# Designing a nanobody against an SRPBCC family protein

The target was an SRPBCC family protein from a Candidatus Rokubacteria bacterium: MPPLSHCVTAECAVPARRAYAFLADGLEVGRWALGSFAASKVGRNLFRGRSLFDGTDVLYRPVGDAARLIVDYHVGTKPQALAPRVMARVVPGEATGRDKGSCLVTLVAWRDASMSEARWERLVACHEVEIRLVQALLAEGKGP

The starting nanobody, numbered sequentially along its chain, was: EVQLVESGGGLVQAGGSLRLSCVASGITIANDLMAWYRQPPGNERDWVATIFQESTLYADSVKGRFTVSRDNAKNTLYLQMNSLEPEDTATYYCWDYFKNIWGQGTLVTVSS

Computed backbone of the complex, before any changes:
């Protein structure tokens, strides 16, 4: 049976609050999300990125919950029809027996019912690259 | 001056192989997100492959036939193209994502 979701996790050498702030920043999303790179702000908490894969525009709204360290990404092509198909979750390092100055970052995607196997496999491979980009960009100290 | 220079293109028969090179000068590409794109005649640029660290990602049309790799000592990005098809005919470009630098391209023509 094909999986209905994909999760990928990396340990990041920054405090959880810093990783959350980076993931919740709509412009920073355009530095690591390959399906919506080179982001610009186009409305109140509304951003436009460009897909590296086909050059099309994608709209997204990062909906953050700082208390739970969760960012839901509402994604689509029209502002009124964005859907929460991707999530980032941050877990403080000390919550899992790791260093207090570190955290775990998980990217989650849920497979749309109409998504072809080829497109799903590309999304999965894309998240595997993106989690390493997030890890590397946070290590540079360029986050908020 | 900062440059990416592609080479290795040419005319090849269907089923053949080519290896493209992209040599960087004035910058180091070792830890950059690097990509190959191609532009078929009269068409827009299409994404082909991406490499970051040891992770790679391929367009569906080339998966299993093309391999992207990097030689950090030579500051060079490669694209190994096997089992070439006429629809692979295009000008191939390398791209450094973080620095937003493109090469000038190398033409690949695949004949039937």
């Amino acid at each position: 049976m094909p999986p209905l979701s994909h999760c990928v996790t990396a340990e990041c050498a920054v405090p959880a609050r810093r990783a959350y702030a980076f993931l919740a920043d709509g412009l920073e999303v355009g530095r690591w999300a390959l399906g919506s790179f080179a982001a610009s702000k186009v409305g109140r908490n509304l951003f436009r990125g460009r897909s590296l894969f086909d050059g099309t525009d994608v709209l997204y709204r990062p909906v953050g919950d700082a208390a739970r360290l969760i960012v839901d990404y509402h994604v689509g092509t029209k502002p009124q029809a964005l859907a929460p198909r991707v999530m980032a979750r941050v877990v403080p390092g000390e919550a899992t027996g790791r260093d207090k100055g570190s955290c775990l970052v998980t990217l989650v995607a849920w497979r749309d019912a109409s998504m072809s196997e080829a497109r799903w496999e590309r999304l999965v491979a894309c998240h595997e690259v993106e989690i390493r980009l997030v890890q590397a960009l946070l290590a540079e100290g360029k986050g908020p | 001056e900062v440059q990416l220079v592609e080479s290795g293109g040419g005319l090849v028969q269907a089923g053949g192989s080519l290896r493209l090179s992209c040599v960087a000068s004035g910058i180091t590409i070792a830890n950059d997100l690097m990509a190959w794109y191609r532009q078929p005649p009269g068409n827009e640029r299409d994404w082909v492959a991406t490499i970051f660290q040891e992770s790679t990602l391929y367009a569906d049309s080339v998966k299993g036939r093309f391999t992207v790799s990097r030689d950090n000592a030579k500051n060079t990005l490669y694209l190994q193209m096997n089992s070439l098809e006429p629809e692979d005919t295009a000008t191939y470009y390398c791209w450094d994502y973080f620095k937003n630098i493109w090469g000038q391209g190398t033409l690949v023509t695949v004949s039937s």

All structures and outcomes here are computer predictions, untested in the lab.

Step 1. Leu33Ile, in CDR1: probably a much worse binder. The original leucine rested against the target's Leu133, while the mutant could not be placed reliably on the target. Isoleucine is just as oily but branches closer to the backbone, so shape may matter here.

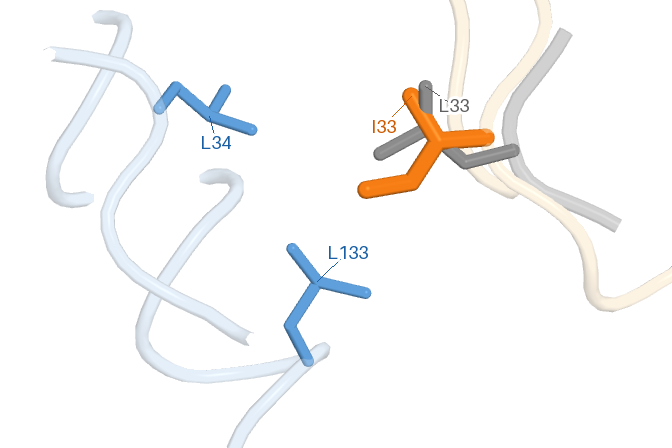
Leu33Ile near target Leu34 and Leu133, with the old side chain in gray, the new one in orange and target residues in blue. In every panel, a dashed line is a polar contact in that particular model; the discussion ignores those that don't recur across predictions.

Step 2. Phe52His, in CDR2, likely disfavored complex formation, and strongly. The binder's phenylalanine lay against Arg132, Leu133 and Ala136 on a target helix. Histidine gave no dependable pose, perhaps because a smaller, polar ring covers that largely nonpolar patch poorly.

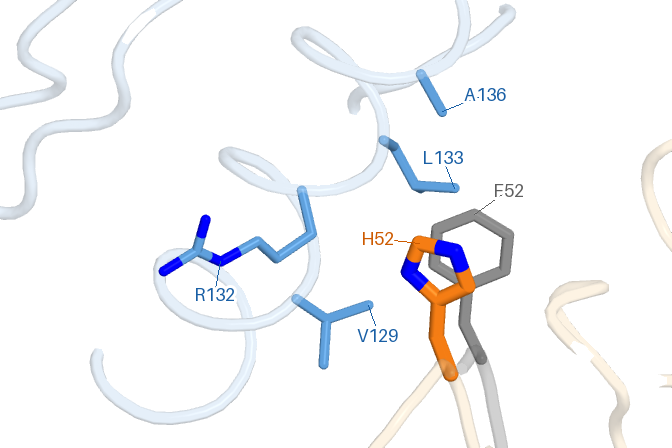
Phe52His beside target Val129, Arg132, Leu133 and Ala136.

Step 3. With the starting design still the baseline, Tyr97Glu in CDR3 sharply lowered predicted affinity. The tyrosine had touched target Phe37 and hydrogen-bonded to the backbone of target Gly30 and Arg31. Glutamate, charged and lacking a ring, seemed a poor substitute, and no convincing complex emerged.

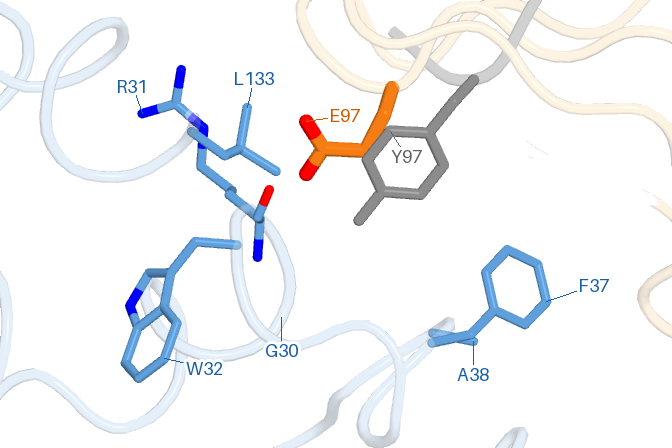
Tyr97Glu with target Gly30, Arg31 and Phe37.

Step 4. With Leu57Arg in CDR2 and Phe98Leu in CDR3, modelled affinity fell steeply. Leu57 had nestled against the target's Phe53, Ala125 and Cys126, and Phe98 against its Leu133. The mutant's placement was uncertain. A charge on that oily patch could be costly, but the two mutations could not be judged separately.

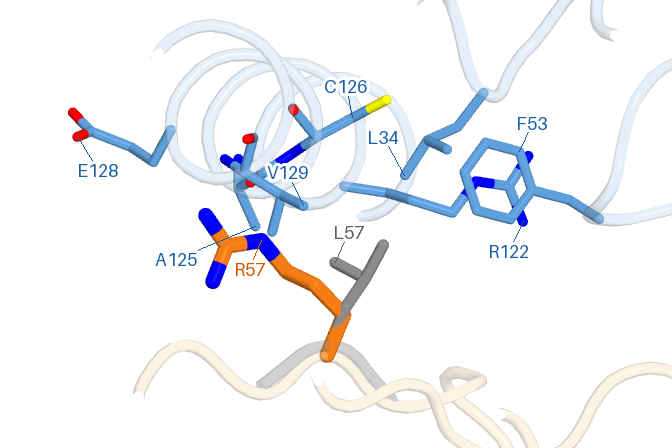
Leu57Arg, overlaid on the earlier pose, near target Phe53, Ala125 and Cys126.

Step 5. Gln53Met in CDR2 and Tyr97Leu together amounted to a major downgrade to predicted binding. The glutamine had only grazed target Arg132 and Ala136, whereas the tyrosine supplied a ring and backbone hydrogen bonds. No trustworthy pose remained, and either mutation could have been responsible.

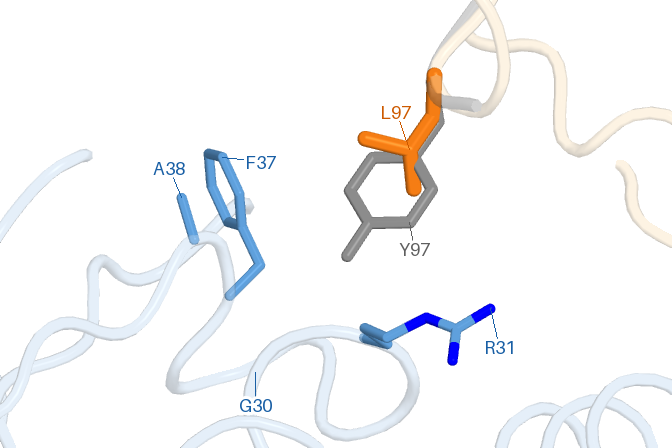
Tyr97Leu, overlaid on the earlier pose, near target Gly30, Arg31 and Phe37.

Step 6. Tyr97His: probably a neutral change, and it was not kept. Histidine still leaned on target Phe37 but lost the hydrogen bonds to Gly30 and Arg31. A salt bridge from binder Lys63 to target Glu121 also disappeared. Set beside glutamate, this suggested that a flat ring mattered more than those hydrogen bonds.

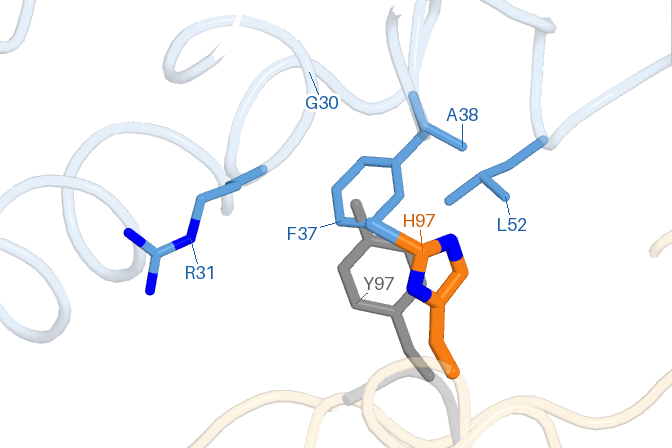
Tyr97His with target Gly30, Arg31 and Phe37.

Step 7. Phe52Lys likely worked heavily against complex formation. Without the ring on target Arg132, Leu133 and Ala136, the binder again had no reliable position. Lysine offers little flat surface, and its positive charge could have been unwelcome beside the arginine.

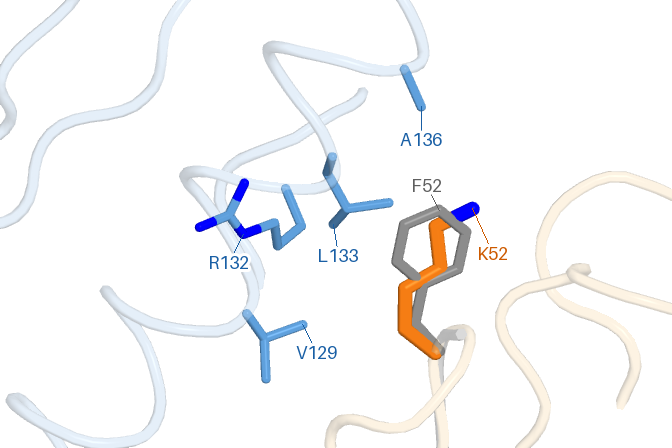
Phe52Lys, overlaid on the earlier pose, near target Arg132, Leu133 and Ala136.

Step 8. Against the baseline, Ser55Leu in CDR2 greatly raised predicted affinity. Serine had touched only target Val129, while leucine also reached Glu128 and Arg132, plausibly covering the carbon stems of those charged side chains. The binder's Gln53 gained a hydrogen bond to Arg132, and its Glu54 a salt bridge to the same residue. Its Tyr97 also settled against target Arg31, although the Lys63 bridge was lost. This became the baseline.

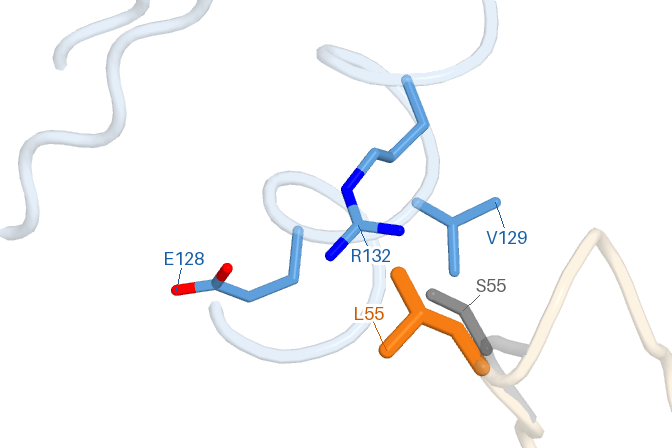
Ser55Leu against target Glu128, Val129 and Arg132.

Step 9. With Leu57Ile and Phe98Tyr, computed affinity rose. Isoleucine held on to target Ala125, Cys126 and Val129 but let go of Phe53. Tyrosine kept target Leu133, traded Leu137 for Phe37, and hydrogen-bonded to the backbone of Arg31. Elsewhere, binder Trp47 reached target Arg122 and the Lys63 bridge returned, while Tyr97 lost its bond to Gly30. Neither mutation could be credited alone, and both entered the baseline.

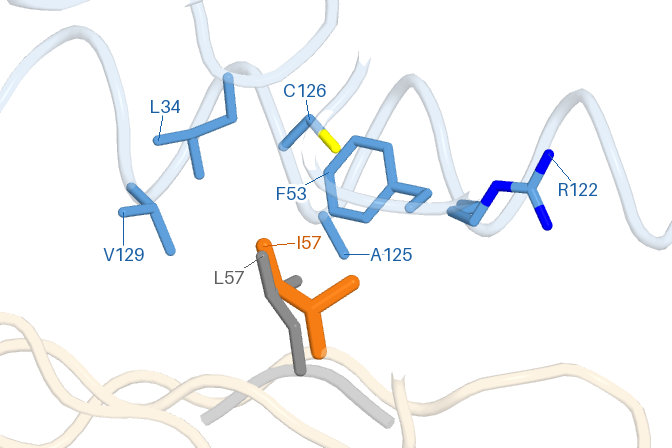
Leu57Ile near target Phe53, Ala125, Cys126 and Val129.

Step 10. Tyr97Lys was a downgrade to modelled binding and was dropped. Lysine touched target Phe37 and Leu52 just as tyrosine had, though the neighboring Tyr98 slipped off Phe37. The contacts explained little, but a flexible, charged chain may pack less well there than a ring.

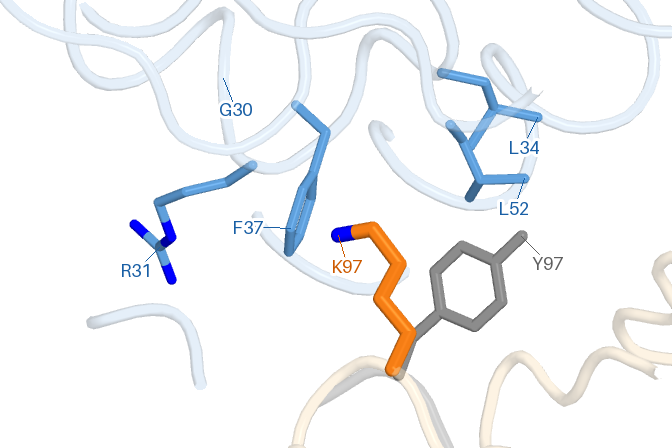
Tyr97Lys beside target Phe37 and Leu52.

Step 11. Tyr98Gln: probably about as good a binder, so the baseline stood. Glutamine gave up the hydrogen bond to target Arg31 and the contact with Phe37, and merely brushed Leu133. Meanwhile, the binder's Leu33, Gln53 and Trp95 picked up target Leu34, Arg132 and Phe37, respectively. Those gains may have compensated, and the ring at 98 appeared dispensable.

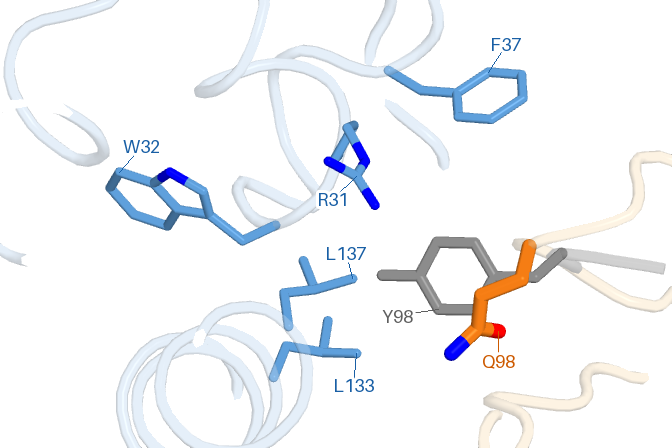
Tyr98Gln near target Arg31, Phe37 and Leu133.

Step 12. Phe52Tyr with Tyr98Arg likely left complex formation about unchanged, and neither was kept. Tyr52 covered the same target residues as phenylalanine: Val129, Arg132 and Leu133. Arg98 exchanged the tyrosine's contacts for a salt bridge to target Glu140, and binder Tyr97 bonded again to the backbone of Gly30 and Arg31. Both mutations looked tolerable, though opposing effects could have cancelled.

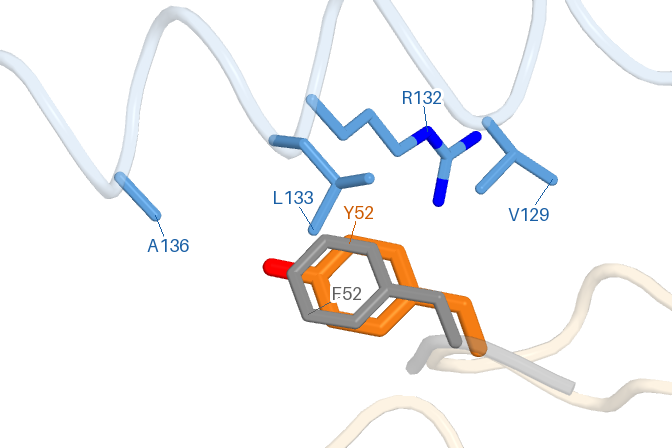
Phe52Tyr against target Val129, Arg132 and Leu133.

Step 13. Relative to the baseline, Thr50Leu in CDR2 raised expected affinity. Threonine had made no consistent contact, but the longer, nonpolar leucine reached target Phe53, the ring that position 57 had left in step 9. Binder Tyr97 regained its bond to target Gly30 and Trp95 met Phe37, while Tyr98 left Phe37 and the Lys63 bridge vanished. The new hydrophobic contact plausibly drove the gain, and Leu50 joined the baseline.

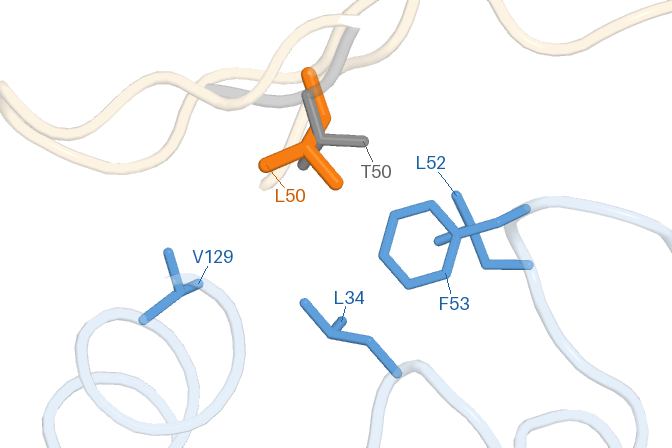
Thr50Leu near target Leu34, Leu52 and Phe53.

Step 14. With Leu55Phe, predicted affinity fell, so leucine stayed. The ring retained target Val129 and Arg132 but lost Glu128. Binder Gln53 and Glu54 also lost their hydrogen bond and salt bridge to Arg132, suggesting that the extra bulk disturbed the arrangement around that arginine.

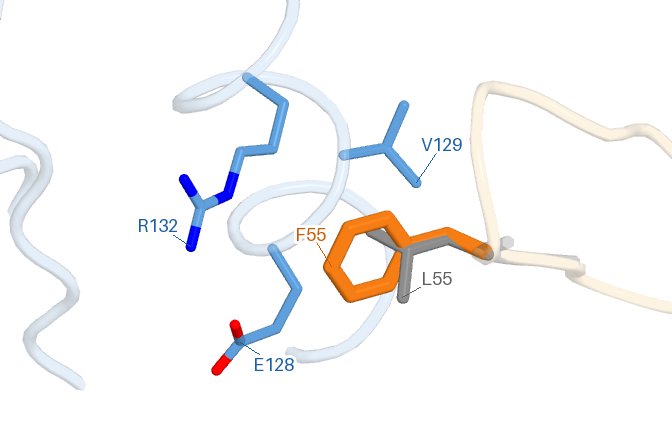
Leu55Phe beside target Glu128, Val129 and Arg132.

Step 15. Phe52Trp was a severe downgrade to computed binding and was discarded. Tryptophan kept target Arg132 and Leu133 but swapped Val129 for Ala136. Binder Gln53 came away from Arg132, and Leu50 moved from target Phe53 to Leu34. The double ring was probably too large to fit without shifting its neighbors.

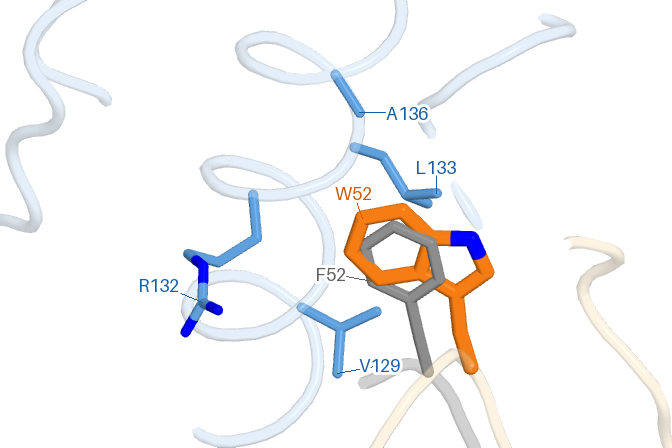
Phe52Trp with target Val129, Arg132, Leu133 and Ala136.

The best design came from step 13 and carried Thr50Leu, Ser55Leu, Leu57Ile and Phe98Tyr. It had a confidently modelled interface and was predicted to bind far better than the starting nanobody.

Its sequence was: EVQLVESGGGLVQAGGSLRLSCVASGITIANDLMAWYRQPPGNERDWVALIFQELTIYADSVKGRFTVSRDNAKNTLYLQMNSLEPEDTATYYCWDYYKNIWGQGTLVTVSS

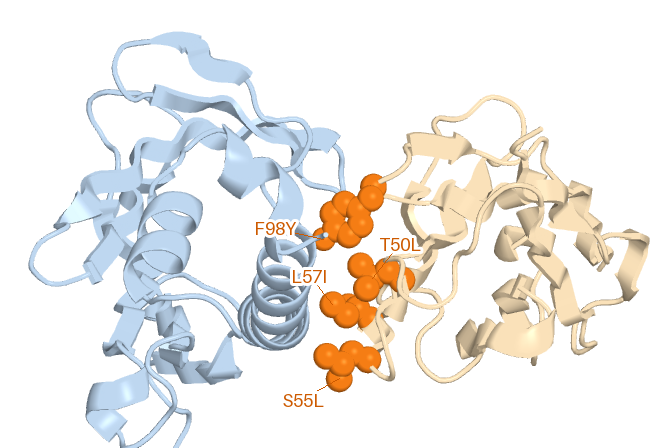
The final complex, with the target in pale blue, the binder in pale orange and the mutated side chains as orange spheres.

For this target, the predictions favor well-fitted nonpolar side chains along the helix running through Ala125, Val129 and Leu133. On the binder, that means leucine at 33 and 55, a six-membered aromatic ring at 52, and isoleucine or leucine at 57. Next to them, Gln53 and Glu54 provide polar partners for target Arg132.

The target's loops call for similar chemistry: leucine at binder position 50 to meet Phe53, and a flat ring at 97, tyrosine or histidine, to meet Phe37. Binder Tyr37, Trp47 and Trp95 also engage these loops, though they were never varied. Position 98 appears permissive, and the Lys63 salt bridge seems optional.

The predictions argue against charge at 52 or 97, histidine at 52, isoleucine at 33 and, less certainly, arginine at 57. They also warn against excess bulk, since tryptophan at 52 and phenylalanine at 55 both cost the binder its neighboring contacts with target Arg132.